The site on this SRPBCC family protein posed two chemical problems at once: an exposed strand edge, with backbone groups to be paired amid several acidic side chains, and a largely nonpolar patch at the start of a nearby helix. An 82-residue minibinder spanned both. All structures and binding outcomes described here were computed, and none was measured.

Target sequence: MTEPDTHTGFELHAAVHVHADPHTVYDTVSDITRMGEWSPENTGGEWLTGTPGQPGSRFHGHNRMEELTWTTECEVVEAEPGSRFSWAVLTGAPDVTASVWSFEMSPGEDGGTELVQRYRLNTLPTGFRQALERLPEEEAAELMRQRREQLRDALHRTVRGIRETLENS

Starting binder sequence: NVFDYVDRLSPRAAEYAYTAIIAHDFGVKELTFSGDEEEDVEEARELAESVPPDDPDAEALREVLETFERSYEERRRRARRR

Backbone model:
């Protein structure tokens, strides 16, 4: 019996407490042109269409890892000041979302904010799954574990960088 | 699967194609593989033109490679205008 092939995606998050009120945090994290200040991979972005920061507006995210650089097109899905800002990474296929990123804010101690960044991938894309299938199962599982840990670490560095920015201003 | 076609490429062009397939699946619109990938892009394009039109894996590969060939050409066009 072949083991069930779980092509389900995954969800990761990282959280910090920020000594700034939720609306101040929202104004910072919803400015996608500043993501390069905190993200270990994002180098910046620019708004493309729609009203910047409103649901349905679109932007490019520019990214780098060593010599590899890549650009994604994203659409804002949720924009609730002081509470939640999220965007979907769009694929070339209509009606297909690659992943969803979000910043979530809730009141914390002493007038501060609990800030969460979340990444959601609903299913492993076909090409990526096929690439993993060419490896021994144990090797593929370890690669996935390492990628998830690397991404989770990137989320932690991002929210900590945002905290540092806001607490040192 | 789509990687059976990729195995026909030279090693570096195969790395480019592998990267492009994964990137496309994750929503990447523009990709710079190495900064000097002109020959890799050309070899991959030639493969895409040679694959059977009625094989779903060949069609998927062609779509990916055409997407990033267009992206590569646009990057070159922008660089010449600087």

In the starting model, binder residues 29–32 paired as a strand with target T69 and T71. From the binder's second helix, I22 and F26 met target F128, while D25 hydrogen-bonded to the backbone of target G127 and F128. From its first helix, F3, D4 and D7 gathered around target R134. Each mutant of the binder was made from, and compared with, the running best, initially this design.

G27L+E30H changed a loop glycine that grazed target residues 71–73 and 89–91, and a strand glutamate paired with target T71. In summary, the prediction was a large setback. The mutant could not be placed reliably; leucine may have crowded the loop, although the histidine could also have been responsible.

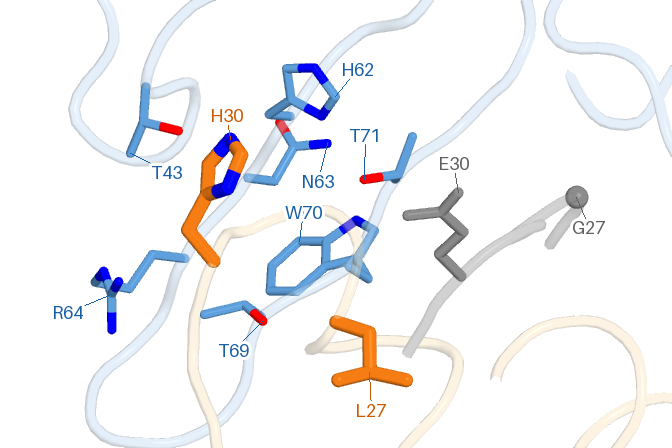
G27L+E30H is overlaid on the earlier pose near target T69, W70 and T71, with old side chains gray, new ones orange and target residues blue. The close-ups each come from a single predicted structure, whose polar contacts are dashed; the text follows the consensus of the predictions, so the two can differ.

I21G+I22V shortened two second-helix residues, the first skimming target G127 and the second resting against target F128. Introducing them gave a steep decline in predicted binding. No dependable pose emerged. Glycine plausibly weakened the helix, while valine offered less nonpolar surface.

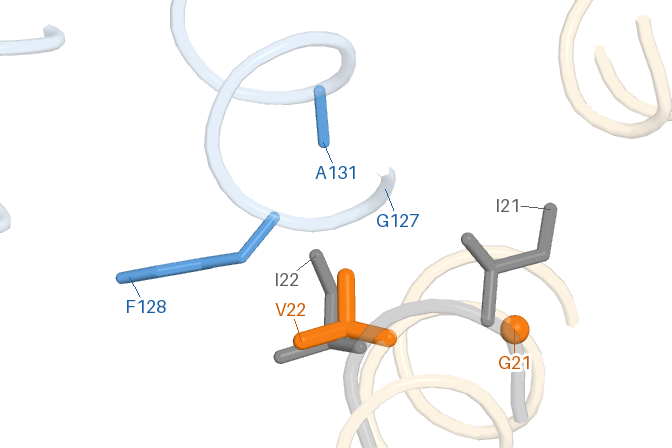
I21G+I22V is shown with target G127, F128 and A131.

F26I+E30R replaced the ring lying against target L121, P125 and F128, and the glutamate at target T71. What this did was sharply reduce modeled binding. Binder R30 kept the strand pairing, but I26 reached only target P125, suggesting that it filled the patch poorly.

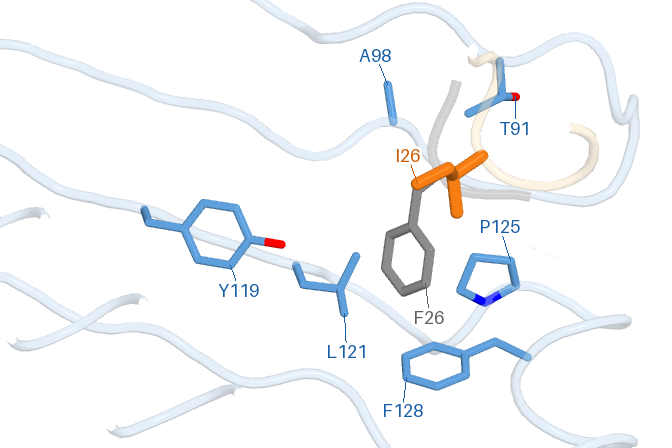
F26I is shown with target L121, P125 and F128.

K29R+L31D altered a strand lysine contacting target T71–E73 and T91, and a leucine against target L68. When the pair was modeled, the complex was strongly destabilized. Its geometry was uncertain, but a carboxylate near nonpolar target residues may have been costly to desolvate.

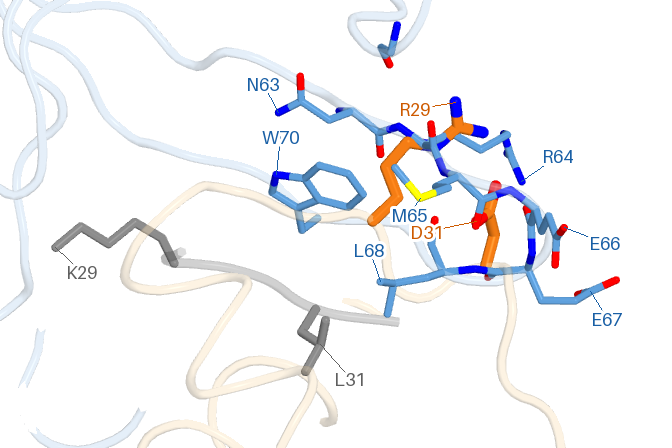
K29R+L31D is overlaid on the earlier pose near target E67, L68 and W70.

F3L+E30A removed the first-helix ring touching target G127, Q130, A131 and R134, and trimmed the glutamate beside target T71. The computed result was a major setback. No trustworthy placement was found, perhaps because both ends of the interface lost side-chain surface.

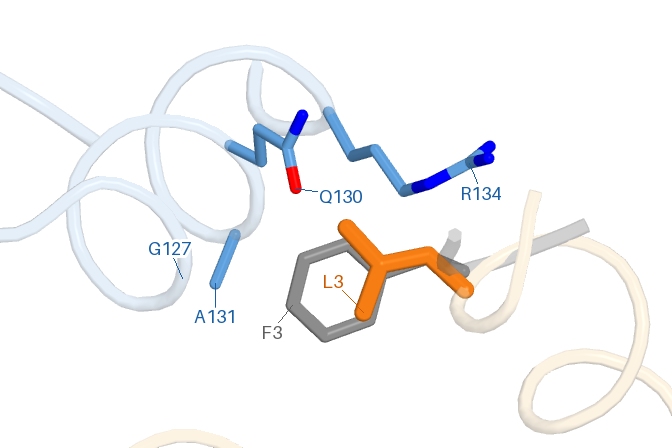
F3L is shown with target G127, Q130, A131 and R134.

K29V+S34R exchanged the lysine reaching target T72, E73 and T91, and a loop serine brushing target E67. Introducing them improved predicted binding, and this mutant became the running best. Binder V29 kept its backbone bond to target T71 and now rested against that residue, while R34 stayed peripheral. Valine's preference for strands may have helped, but neither mutation was tested alone.

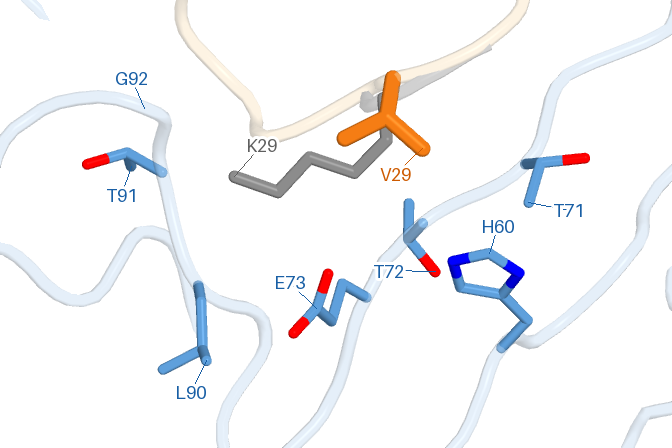
K29V is shown with target T71, T72, E73 and T91.

F3I+R34Q replaced the ring on the target helix and the arginine just reaching target E67. Their effect was to reduce predicted binding greatly. Binder Q34 gained a backbone hydrogen bond with target E67, whereas I3 did not reach target G127. Losing the broad aromatic face may have outweighed the longer strand pairing.

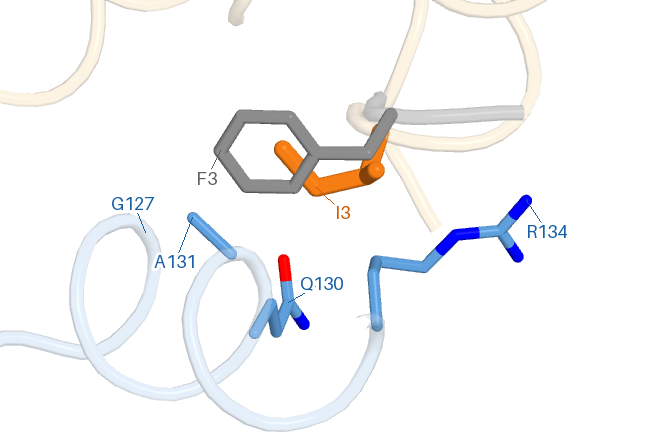
F3I is shown with target G127, Q130, A131 and R134.

Y18R+L31F changed a second-helix tyrosine against target A131 and a leucine now only skirting target L68–W70. When they were modeled, the complex was essentially unaffected, and the running best was retained. Binder R18 had no stable partner and F31 met target W70, so a loss and a gain may have canceled.

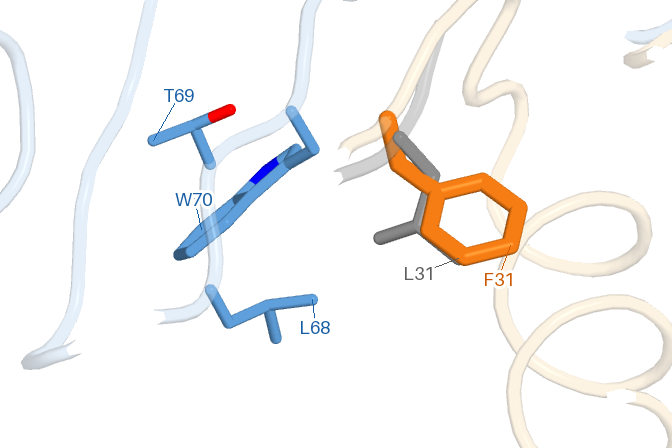
L31F is shown with target L68, T69 and W70.

T32V+R34K altered the threonine paired with target T69 and the arginine near target E67. Overall, the predicted change was neutral, and it was not carried forward. Both contacts persisted, probably because valine shares threonine's branched shape and lysine preserves the charge.

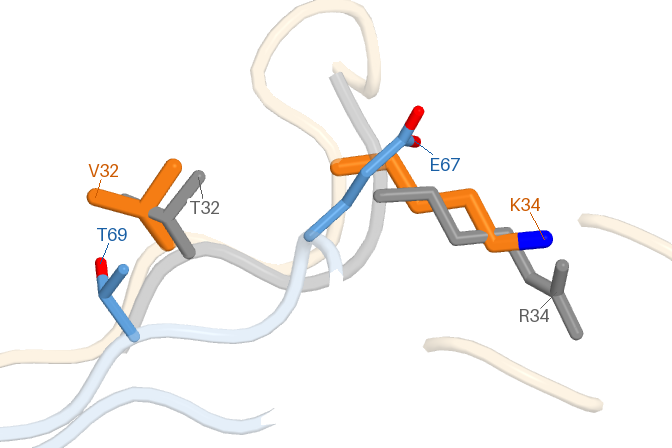
T32V+R34K is shown with target E67 and T69.

F3A+D4K removed the ring on the target helix and reversed a charge that formed a salt bridge with target R134. Introducing them brought a decline in expected binding. Binder A3 scarcely reached that arginine and K4 made no lasting contact; lost packing or the reversed charge could have accounted for the decline.

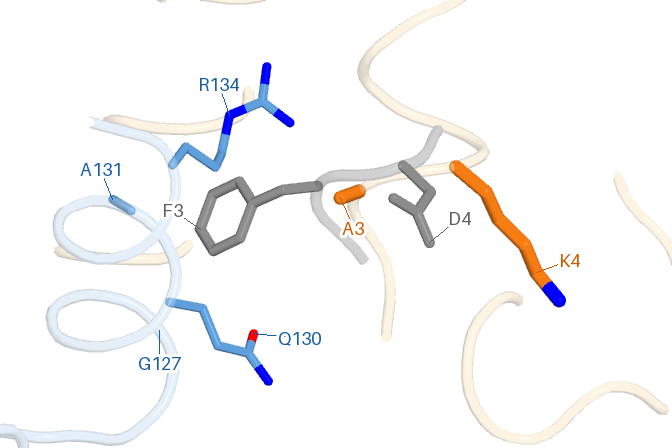
F3A+D4K is shown with target Q130, A131 and R134.

F26H+L31Q put polar groups in place of the ring on target L121, P125 and F128 and the leucine near target W70. What they did was markedly reduce computed binding. Binder H26 kept target F128 and hydrogen-bonded to target R147 but left the rest of the patch, while Q31 met target W70. The new bond apparently could not replace nonpolar burial.

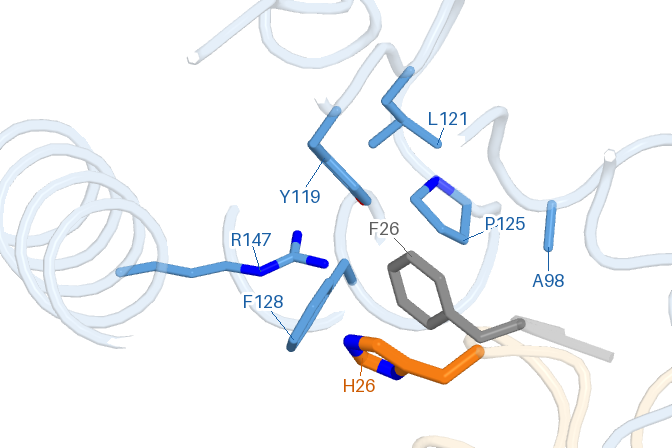
F26H is shown with target L121, P125, F128 and R147.

E30W+F33N changed the glutamate paired with target T71 and a strand phenylalanine lightly touching target E67 and L68. When this mutant was modeled, the complex was destabilized. The binder sat differently, and neither new residue held a steady contact, suggesting disrupted strand pairing.

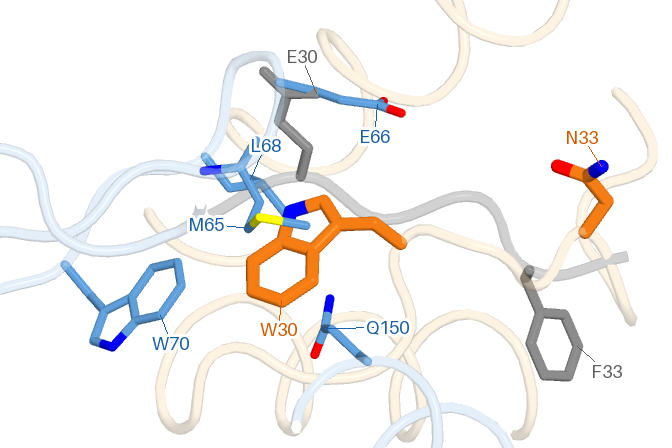
E30W+F33N is shown near target M65, E66, L68 and W70, with the earlier binder overlaid on the new pose.

D4E+G27Q lengthened the aspartate bridging to target R134 and gave a side chain to the loop glycine near target V89–T91. The outcome amounted to a large predicted setback. Binder E4 lost the bridge, Q27 pressed against target T91 and G92, and binder F26 lost target L121. Added bulk in the loop may have displaced the neighboring ring.

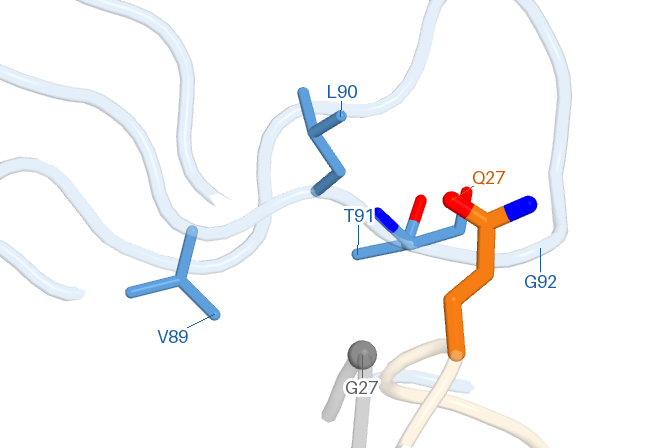
G27Q is shown with target V89, L90, T91 and G92.

L31A+R34K changed two residues in marginal contact, with target L68–W70 and E67 respectively. Introducing them lowered predicted binding. Binder A31 met target W70 and K34 grazed target L68, while binder E30 stopped resting on target T71. These small shifts did not clearly explain the result.

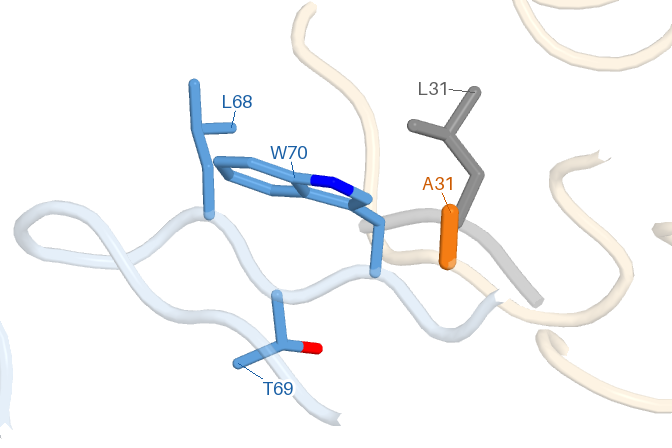
L31A is shown with target L68, T69 and W70.

D4L+F33R replaced the aspartate bridging to target R134 and the phenylalanine at the fringe of target E67 and L68. What this did was boost predicted binding, making the mutant the running best. Binder L4 had no steady contact, but R33 lay against both target residues, and binder R34 gained a backbone bond with target E67. A positive side chain probably suited this acidic stretch, although its contribution was not isolated.

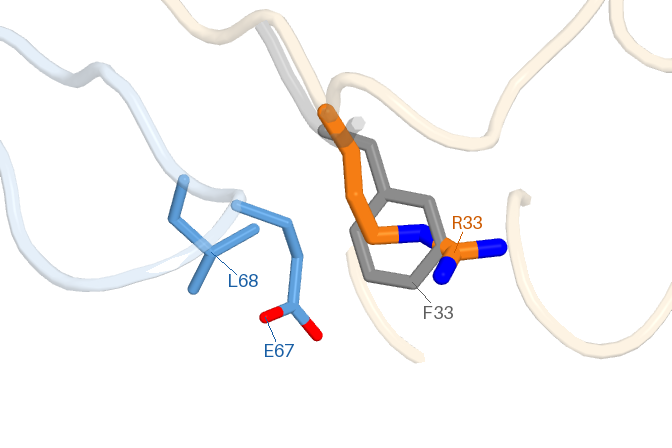
F33R is shown with target E67 and L68.

T32L+R33K altered the threonine paired with target T69 and the arginine lying on target E67 and L68. When they were modeled, the complex was severely destabilized. No pose was well supported. Since valine had been tolerated at binder position 32, loss of beta-branching may have mattered, as may loss of arginine's guanidinium group.

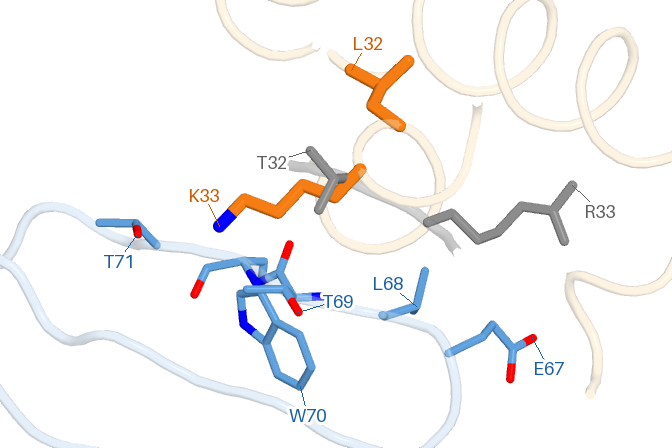
T32L+R33K is overlaid on the earlier pose near target E67, L68 and T69.

D25L+E30K replaced the aspartate bonded to the backbone of target G127 and F128, and the glutamate whose side chain now also hydrogen-bonded to target T71. In sum, a large setback was predicted. The binder's position was unresolved. Leucine cannot cap the exposed amides at the start of a helix, which offered one likely cause.

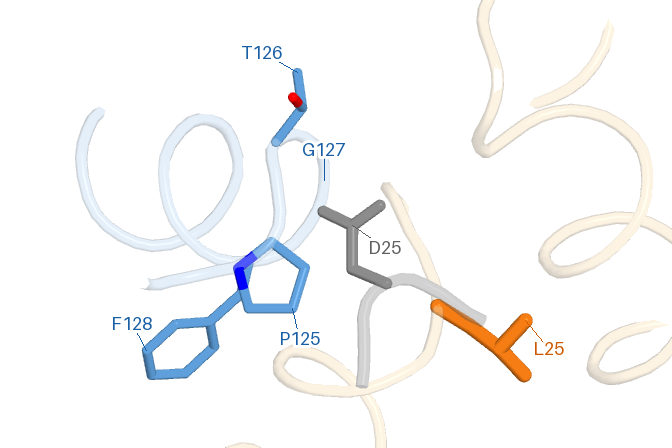
D25L is shown with target P125, T126, G127 and F128.

I22Q+F26Y added polarity to two residues touching target F128, the second also contacting target L121 and P125. Introducing them produced a pronounced decline in modeled binding. No reliable complex was obtained, possibly because an amide and a hydroxyl were unfavorable to bury there.

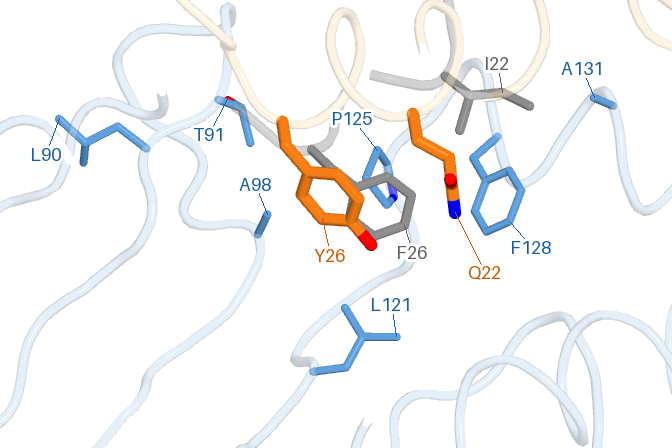
I22Q+F26Y is shown with target L121, P125, F128 and A131.

The best design overall carried D4L+K29V+F33R+S34R. It was predicted to bind far better than the starting design, with a confidently modeled interface.

Final binder sequence: NVFLYVDRLSPRAAEYAYTAIIAHDFGVVELTRRGDEEEDVEEARELAESVPPDDPDAEALREVLETFERSYEERRRRARRR

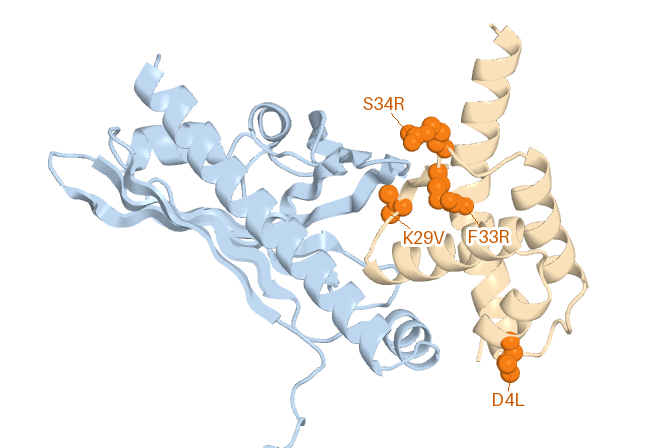
The whole final complex is shown with the target pale blue, the binder pale orange and side chains that differ from the start as orange spheres.

At the target's helical patch, the predictions favored a binder with nonpolar I22 and F26 against target F128, and a D25 carboxylate capping the helix. Farther along, they favored aromatic binder F3 over target Q130, A131 and R134. Binder D7 kept its salt bridge to that arginine, whereas the one from D4 was dispensable.

Along the strand edge, the predictions favored backbone pairing with target T71, T69 and E67. On the binder, this went with beta-branched residues at 29 and 32, glutamate at 30, a large nonpolar residue at 31, and arginines at 33 and 34 beside the acidic loop, although R34 also lay near the like charge of target R64. They disfavored bulk at binder G27, smaller or more polar residues at 22 and 26, and replacement of F3, D25 or E30. Because all mutations came in pairs, these preferences for single positions remained inferences.